The target was a fibronectin type III domain-containing protein from Streptomyces.

Target sequence: MAAAASVTVAGCGEEPRICTLIGADSQVSVVWDVPQFPTGALYRLCVDQVCRDATGVAQDAPFGTFHVLLPEATGEQRVTVRFRVTDPADGRPVYDRSAQVTLRKSTPNGERCGPTVWQAGLRADPELGLVDAR

Starting binder sequence: MKLRRVVSTLEEVREFLKELNYEKRRNGYPPIYGDIDEIVEEIYKKLPINEKKELVLEFDDGQLYIEQRPKQ

The two are predicted to dock like this:
């Protein structure tokens, strides 16, 4: 009679390594509750000197979002973020706030599985201005 | 931001990832990208769920953690 217990391999000392296929980009994004800005508003989001402008940003309840890609980001950096929303009717800003935030590392699949990206998120609060979402 | 869930089916894994992106958007974080169905398939292939095993999914500070464990 032979014991078969040795055939049930105790798991190796190392779990199977998996790398999921999650993607991510370096970027700064802004969120706000809807309604806050007029239909047809002009949006400008700058991270230091890297800016993105757009019109017709969808504001589907309960929130709107806008972002700037930072393909050249290489590390934890302190950046100045400025978010400006302009009423198209008179060209005047209805929101114009700045904040400094630190880009933080994100490794959605883990440190050993790419990508490694640098991100920040902010809420555009009507009273408090740009608030770091962390 | 942090989102944690015990899941017992492929559909629950898929729903976790969809909810994760919703919560990230709602909180001002950039979303994760990728074909959700492919991500779910890769997770299941390597860490299958069955009548005796479940997964604990946790997204914390930009990283997804996955633990396979016996069902309670």
């Amino acid at each position: 009679m032979a014991a078969a217990a040795s055939v049930t391999v105790a798991g190796c000392g190392e779990e199977p390594r998996i790398c999921t296929l999650i993607g991510a980009d370096s970027q700064v994004s802004v969120v706000w509750d809807v309604p806050q800005f007029p239909t047809g508003a002009l949006y400008r989001l700058c991270v230091d000197q890297v800016c993105r402008d757009a019109t017709g940003v969808a504001q589907d309840a309960p929130f709107g979002t806008f972002h700037v890609l930072l393909p050249e980001a290489t590390g934890e950096q302190r950046v100045t973020v400025r978010f400006r929303v302009t009423d198209p009717a008179d060209g005047r800003p209805v929101y114009d706030r700045s904040a400094q935030v630190t880009l933080r590392k994100s490794t959605p699949n883990g440190e050993r599985c790419g990508p490694t990206v640098w991100q920040a998120g902010l809420r555009a609060d009507p009273e408090l201005g740009l608030v770091d979402a962390r | 931001m942090k989102l944690r869930r015990v899941v017992s089916t492929l559909e629950e894994v898929r729903e976790f990832l969809k909810e994760l992106n919703y919560e990230k958007r709602r909180n001002g974080y950039p979303p994760i990208y990728g074909d959700i169905d492919e991500i779910v398939e890769e997770i299941y292939k390597k860490l299958p769920i069955n009548e005796k095993k479940e997964l604990v999914l946790e997204f914390d500070d930009g990283q997804l953690y996955i633990e396979q464990r016996p069902k309670q």

All structures were predicted, and every binding outcome was computed from their interfaces rather than measured.

## Design 1: I39->V + I43->T

In the binder's second helix, I39 rested against target I22 and I43 against target T20. The mutations I39->V + I43->T were predicted to weaken binding relative to the parent, the best design so far. No reliable bound arrangement emerged, but shortening both side chains and making one polar probably removed useful hydrophobic surface.

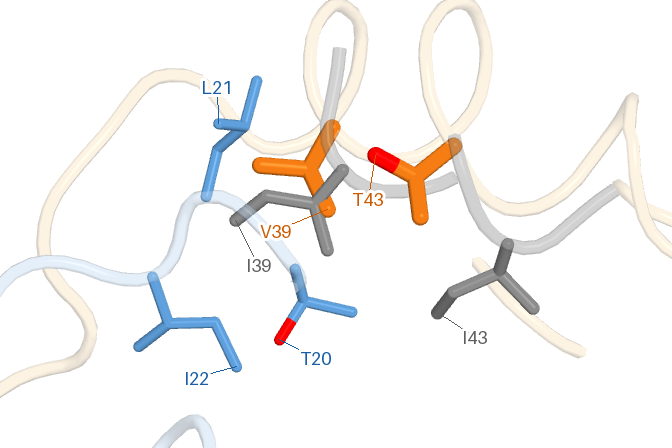
I39->V + I43->T laid onto the parent's pose, with old side chains in gray, new ones in orange and target T20, L21 and I22 in blue. In every panel, a dashed line is a polar contact in that particular model; the text follows the consensus of the predictions, so the two can differ.

## Design 2: P31->V

Binder loop residue P31 had no consistent contact with the target. P31->V improved predicted binding and was carried forward. Valine made no lasting contact either, but binder Y29 gained a hydrogen bond to the target A133 backbone, and binder Y33 switched its side-chain hydrogen bond from target Q27 to D25. Removing proline's constraint may have let the loop settle differently.

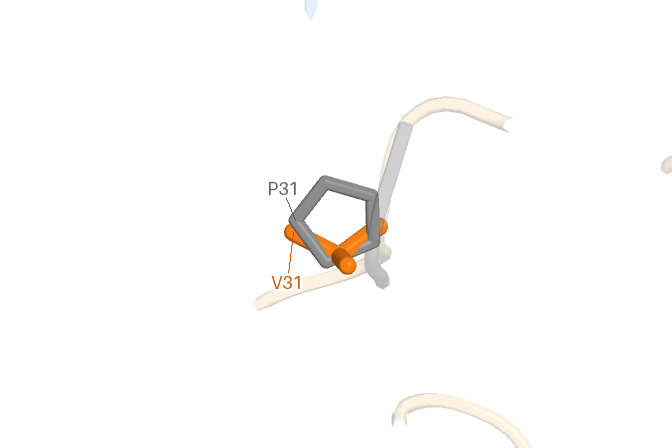
P31->V, with no target residue near enough to be drawn.

## Design 3: Q63->E

Q63, in the binder's third strand, lay against target G110. Q63->E left predicted binding essentially unchanged, and the parent was retained. Glutamate touched target T107 as well as G110, and binder E42 and K46 gained hydrogen bonds to the target backbone, without evident net benefit.

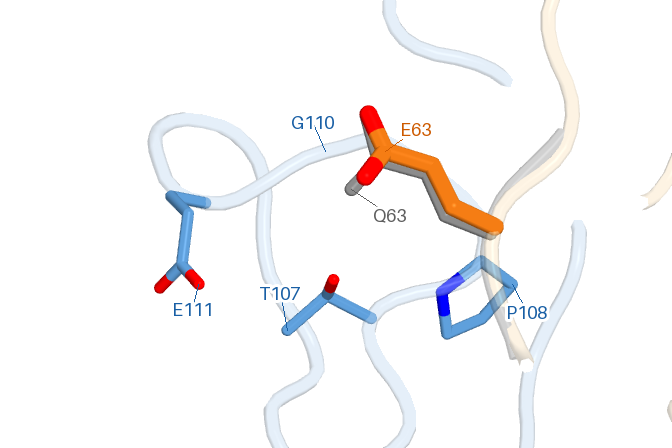
Q63->E beside target T107, P108, G110 and E111.

## Design 4: E42->W

Binder E42, in the second helix, only grazed target C19. With E42->W, computed binding went down. Tryptophan lay across target I18, C19 and T20, so the added contacts alone did not explain the loss.

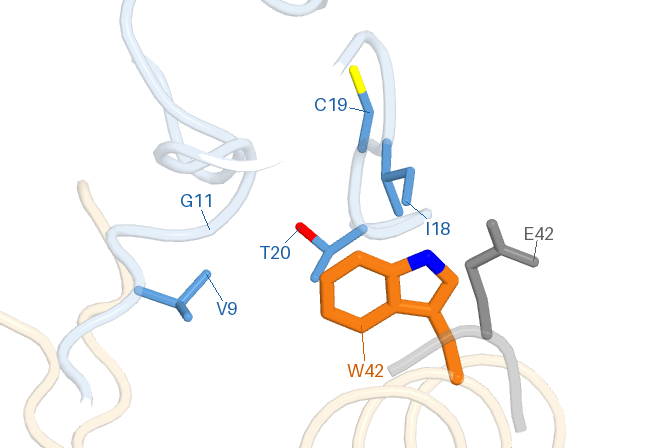
E42->W near target I18, C19 and T20.

## Design 5: G28->A

Binder loop residue G28 lightly touched target S29, V31, G121, L122 and A133. G28->A ranked worse. Alanine pressed against target S29, V31 and G121, while binder P30 lost its contact with S29, and hydrogen bonds to target A133 and T107 disappeared. Even one methyl group seemed to crowd this close approach.

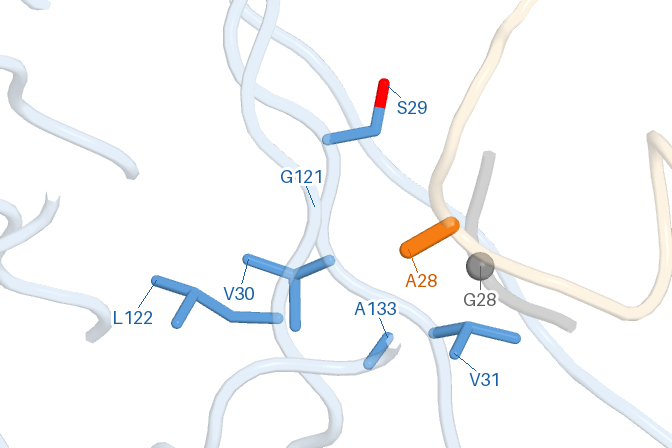
G28->A among target S29, V31, G121, L122 and A133.

## Design 6: Y22->F + R25->M

Y22 and R25, in the binder's first helix, both leaned on target F63. Y22->F + R25->M produced a large predicted loss, and the binder could not be placed reliably. The tyrosine hydroxyl, the arginine's charged group or both may have mattered, even beside a nonpolar ring.

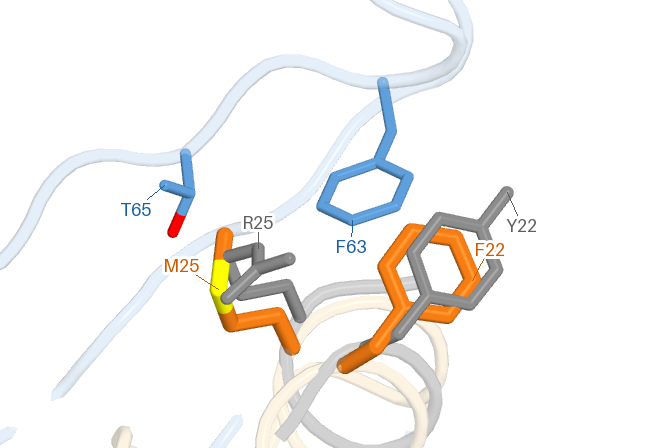
Y22->F + R25->M with target F63 and T65.

## Design 7: L47->V

L47, in the loop after the binder's second helix, brushed target I18. Predicted binding was about the same after L47->V, which was not kept. Valine sat more firmly on I18, but binder Y29 lost its hydrogen bond to target A133, perhaps offsetting that contact.

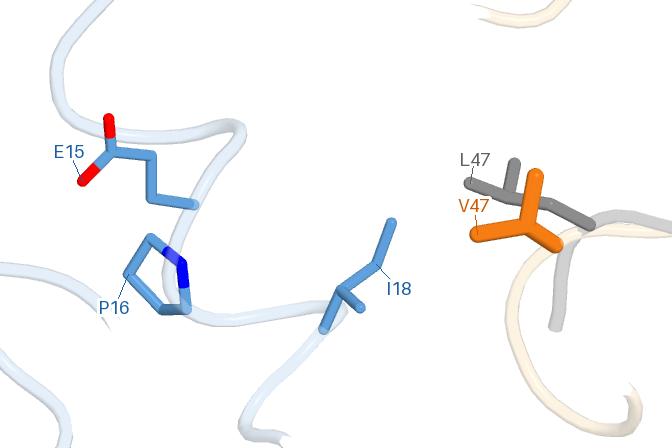
L47->V near target E15, P16 and I18.

## Design 8: I43->F

Binder I43 met target T20 from the second helix. I43->F reduced predicted binding. Phenylalanine still reached T20, so no lost contact accounted for the result. Together with design 1, it suggested a preference for a medium-sized aliphatic side chain.

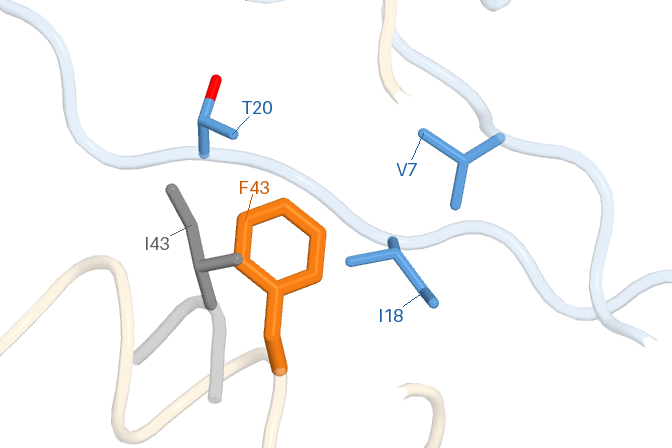
I43->F beside target V7, I18 and T20.

## Design 9: Y33->T + L47->M

Binder loop residue Y33 covered target G23, A24 and D25, with a main-chain hydrogen bond to G23 and a side-chain one to D25; binder L47 skimmed target I18. Computed binding went up with Y33->T + L47->M, and this design became the parent.

Threonine kept the main-chain bond and added hydrogen bonds to the target G23 and A24 backbone, while methionine found no stable partner. The binder shifted, its K46 bonding to the target C19 backbone and its G62 losing a bond to target T107. A short hydroxyl-bearing side chain may suit exposed loop backbone, although neither mutation was tested alone.

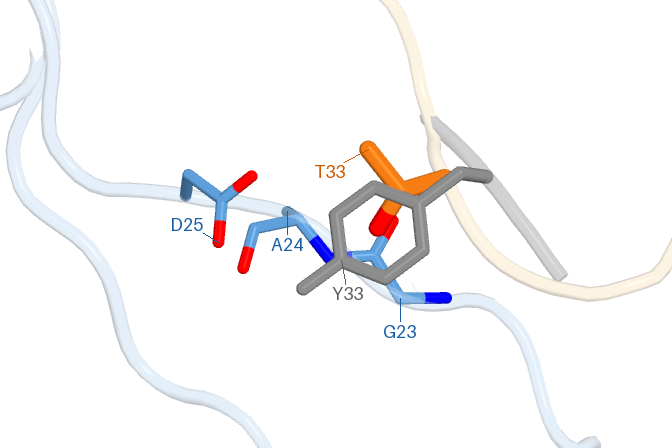
Y33->T against target G23, A24 and D25.

## Design 10: Y22->E

The ring of binder Y22 rested on target F63. Y22->E was predicted to weaken binding greatly. Glutamate made no persistent contact, and binder P30 came away from target S29. A short, charged side chain was probably a poor substitute for aromatic packing.

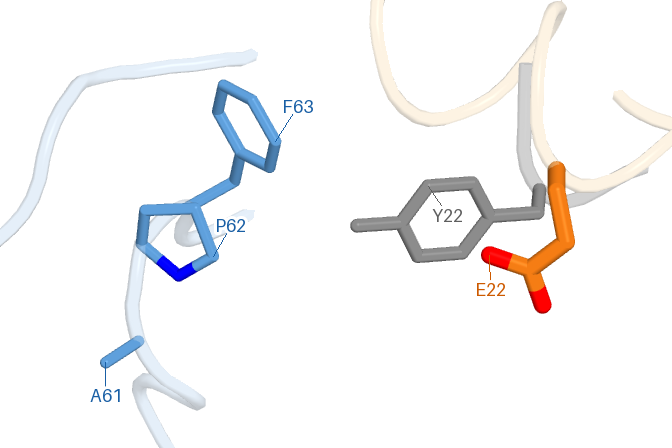
Y22->E near target A61, P62 and F63.

## Design 11: R26->E

Binder R26, one helical turn beyond Y22, also contacted target F63. R26->E ranked far worse and yielded no dependable model of the complex. Arginine can lay its long chain and cationic tip against an aromatic ring, which the shorter, anionic glutamate probably could not mimic.

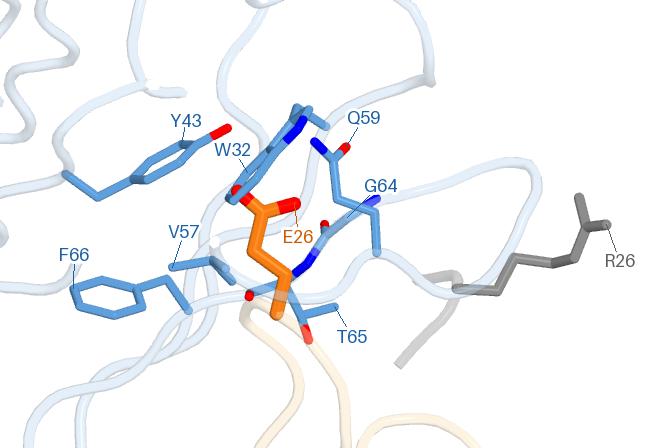
R26->E laid onto the parent's pose, with target residues including G64, T65 and F66.

## Design 12: K24->L + Q63->E

Binder K24, in the first helix, had no regular target partner, while binder Q63 touched target G110. K24->L + Q63->E gave a predicted gain, and both mutations were carried forward.

The binder shifted, and E63 formed a salt bridge with target R17 while staying against G110. Binder M47 reached target I18, binder T33 lost its packing on target G23 but kept its hydrogen bonds, and L24 made no lasting contact. Since Q63->E alone had been neutral in an earlier parent, the salt bridge may have depended on L24 or on the mutations from design 9.

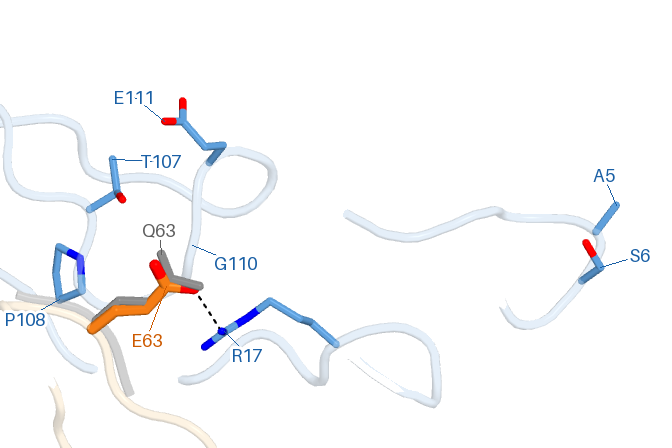
Q63->E with target R17, T107, P108 and G110.

## Design 13: G28->A + T33->K

The backbone of binder G28 hydrogen-bonded to target S29, and binder T33 bonded to target G23 and A24. Computed binding fell sharply with G28->A + T33->K. Alanine pressed on target S29, V31 and G121, and its backbone bond moved to target R134. Lysine formed a salt bridge with target D25, but threonine's side-chain bonds and the bridge to target R17 were lost. Alanine had already been unfavorable alone, and the new ion pair apparently could not cover these costs.

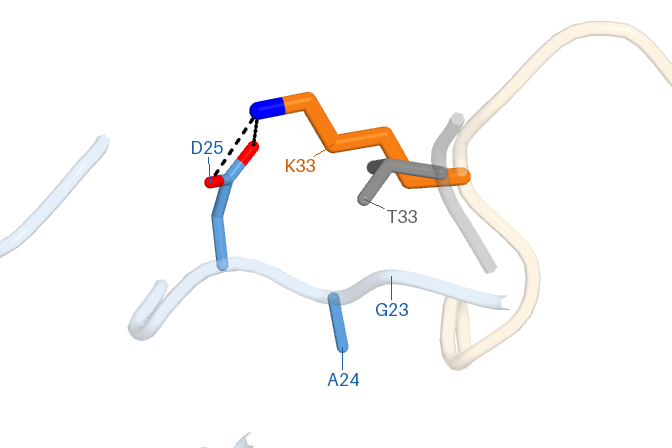
T33->K beside target G23, A24 and D25.

## Design 14: R26->M + L64->R

Binder R26 lay on target F63, while binder strand residue L64 touched target I22 and made backbone hydrogen bonds to target R17 and P108. R26->M + L64->R greatly reduced predicted binding, leaving the binder's placement uncertain. Removing a charge beside F63, or introducing one near hydrophobic I22 and positive R17, could have been responsible.

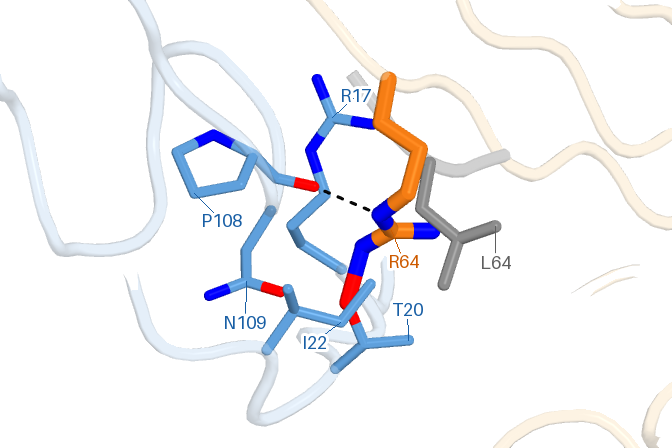
L64->R near target R17, T20, I22 and P108.

## Design 15: T33->Y + K46->E

Binder T33 bonded to target G23 and A24; binder K46, in the second helix, touched target I18 and bonded to the C19 backbone. T33->Y + K46->E brought a large predicted loss. Tyrosine recovered its earlier contacts at the expense of threonine's side-chain bonds. Glutamate stayed on I18 but, lacking a side-chain donor, lost the C19 bond. The salt bridge to target R17 also broke, and any of these losses may have contributed.

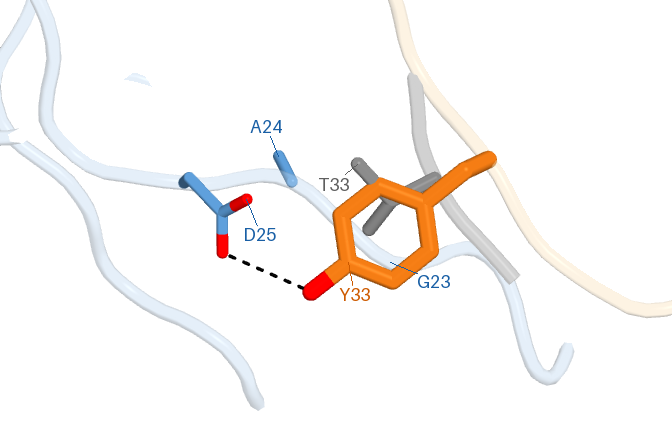
T33->Y against target G23, A24 and D25.

## Design 16: D61->R + E63->I

Binder loop residue D61 had no sustained target contact, whereas binder E63 paired with target R17. D61->R + E63->I ranked far worse. Arginine found no steady partner, and isoleucine only grazed target T107, P108 and G110. The binder moved, separating its I43 and M47 from target T20 and I18. Loss of the salt bridge was a likely cause, though the added positive charge may also have counted.

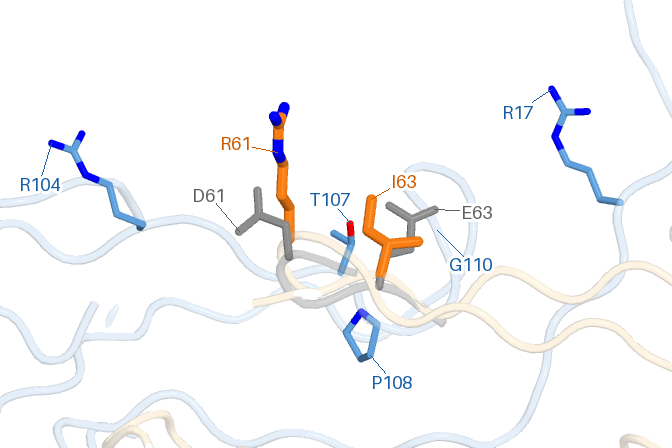
D61->R + E63->I near target R17, R104, T107, P108 and G110.

## Design 17: R26->M + N27->Y

In the binder's first helix, R26 contacted target F63 and N27 brushed target V31 and A133. R26->M + N27->Y was predicted to weaken binding substantially. Methionine still met F63 and tyrosine remained marginal, while binder I43 left target T20. These modest contact changes did not fully explain so large a loss, although arginine's charge may again have been missed.

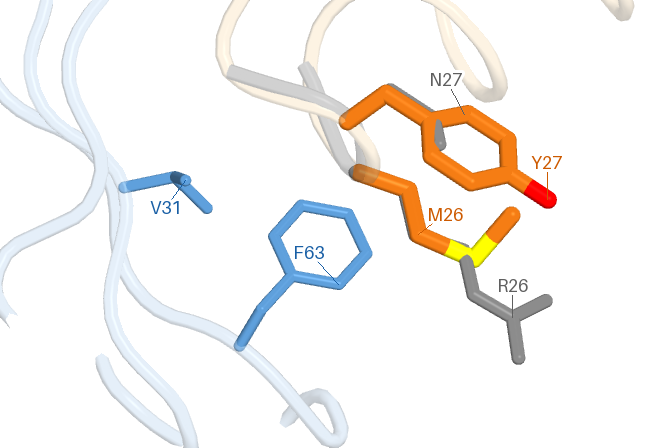
R26->M + N27->Y with target V31 and F63.

## Design 18: G28->A + K46->Q

Binder G28 bonded through its backbone to target S29, and binder K46 engaged target I18 and C19. Predicted binding was reduced by G28->A + K46->Q. Glutamine preserved both lysine contacts, and binder I66 also reached I18. Alanine met target V31 and G121 and traded the S29 bond for one to target R134. Design 5 made alanine the likelier cause.

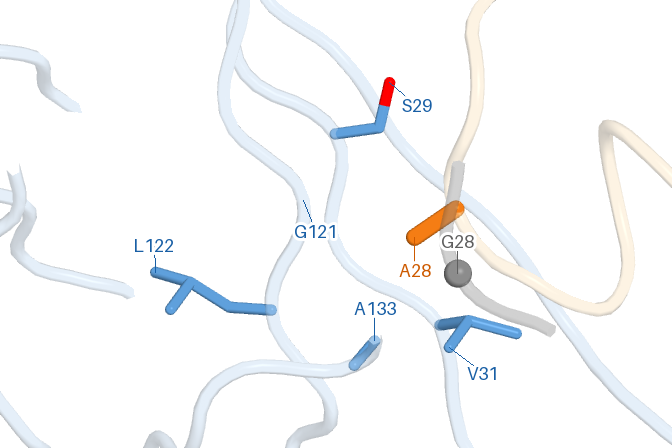
G28->A among target S29, V31, G121, L122 and A133.

## Design 19: Y22->W + R26->F

Binder Y22 and R26 both sat against target F63. Computed binding went down with Y22->W + R26->F. Both new rings contacted F63, and the binder gained backbone hydrogen bonds to target R123 and S106, but its I43 lost target T20. The bulkier pair may have satisfied one patch while disturbing another.

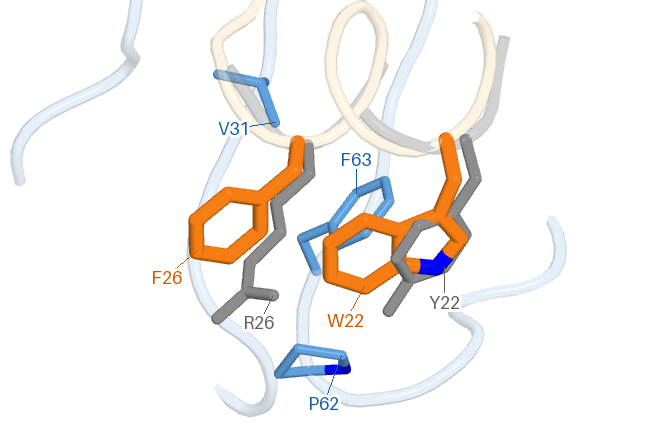
Y22->W + R26->F beside target V31, P62 and F63.

## What the predictions favored

Design 12 was the best overall and ranked far better than the starting binder. It carried K24->L + P31->V + Y33->T + L47->M + Q63->E, and its interface was predicted with confidence.

Final binder sequence: MKLRRVVSTLEEVREFLKELNYELRRNGYPVITGDIDEIVEEIYKKMPINEKKELVLEFDDGELYIEQRPKQ

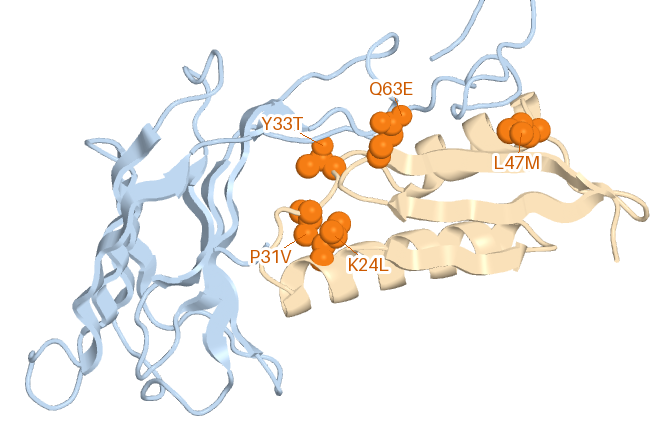
The final complex, with the target in pale blue, the binder in pale orange and side chains that differ from the start as orange spheres.

Around target F63, the predictions favored an aromatic ring and long cationic side chains, supplied by binder Y22, R25 and R26. Along target I18 to I22, they favored the aliphatic surfaces of binder I32, I39, I43 and L64, with a hydrogen-bond donor at binder position 46 for the target C19 backbone. The binder loop did best with glycine at 28, valine rather than proline at 31, and threonine at 33 facing the target G23 and A24 backbone. Glutamate at binder position 63 complemented target R17, although it and T33 brought predicted gains only alongside other mutations.

The changes to avoid in the binder, according to the predictions, were acidic residues at 22 or 26, even a methyl group at 28, and large aromatics at 42 or 43. Paired mutations also cast doubt on methionine at 26, glutamate at 46 and arginine at 64, and on any change that broke the salt bridge to target R17.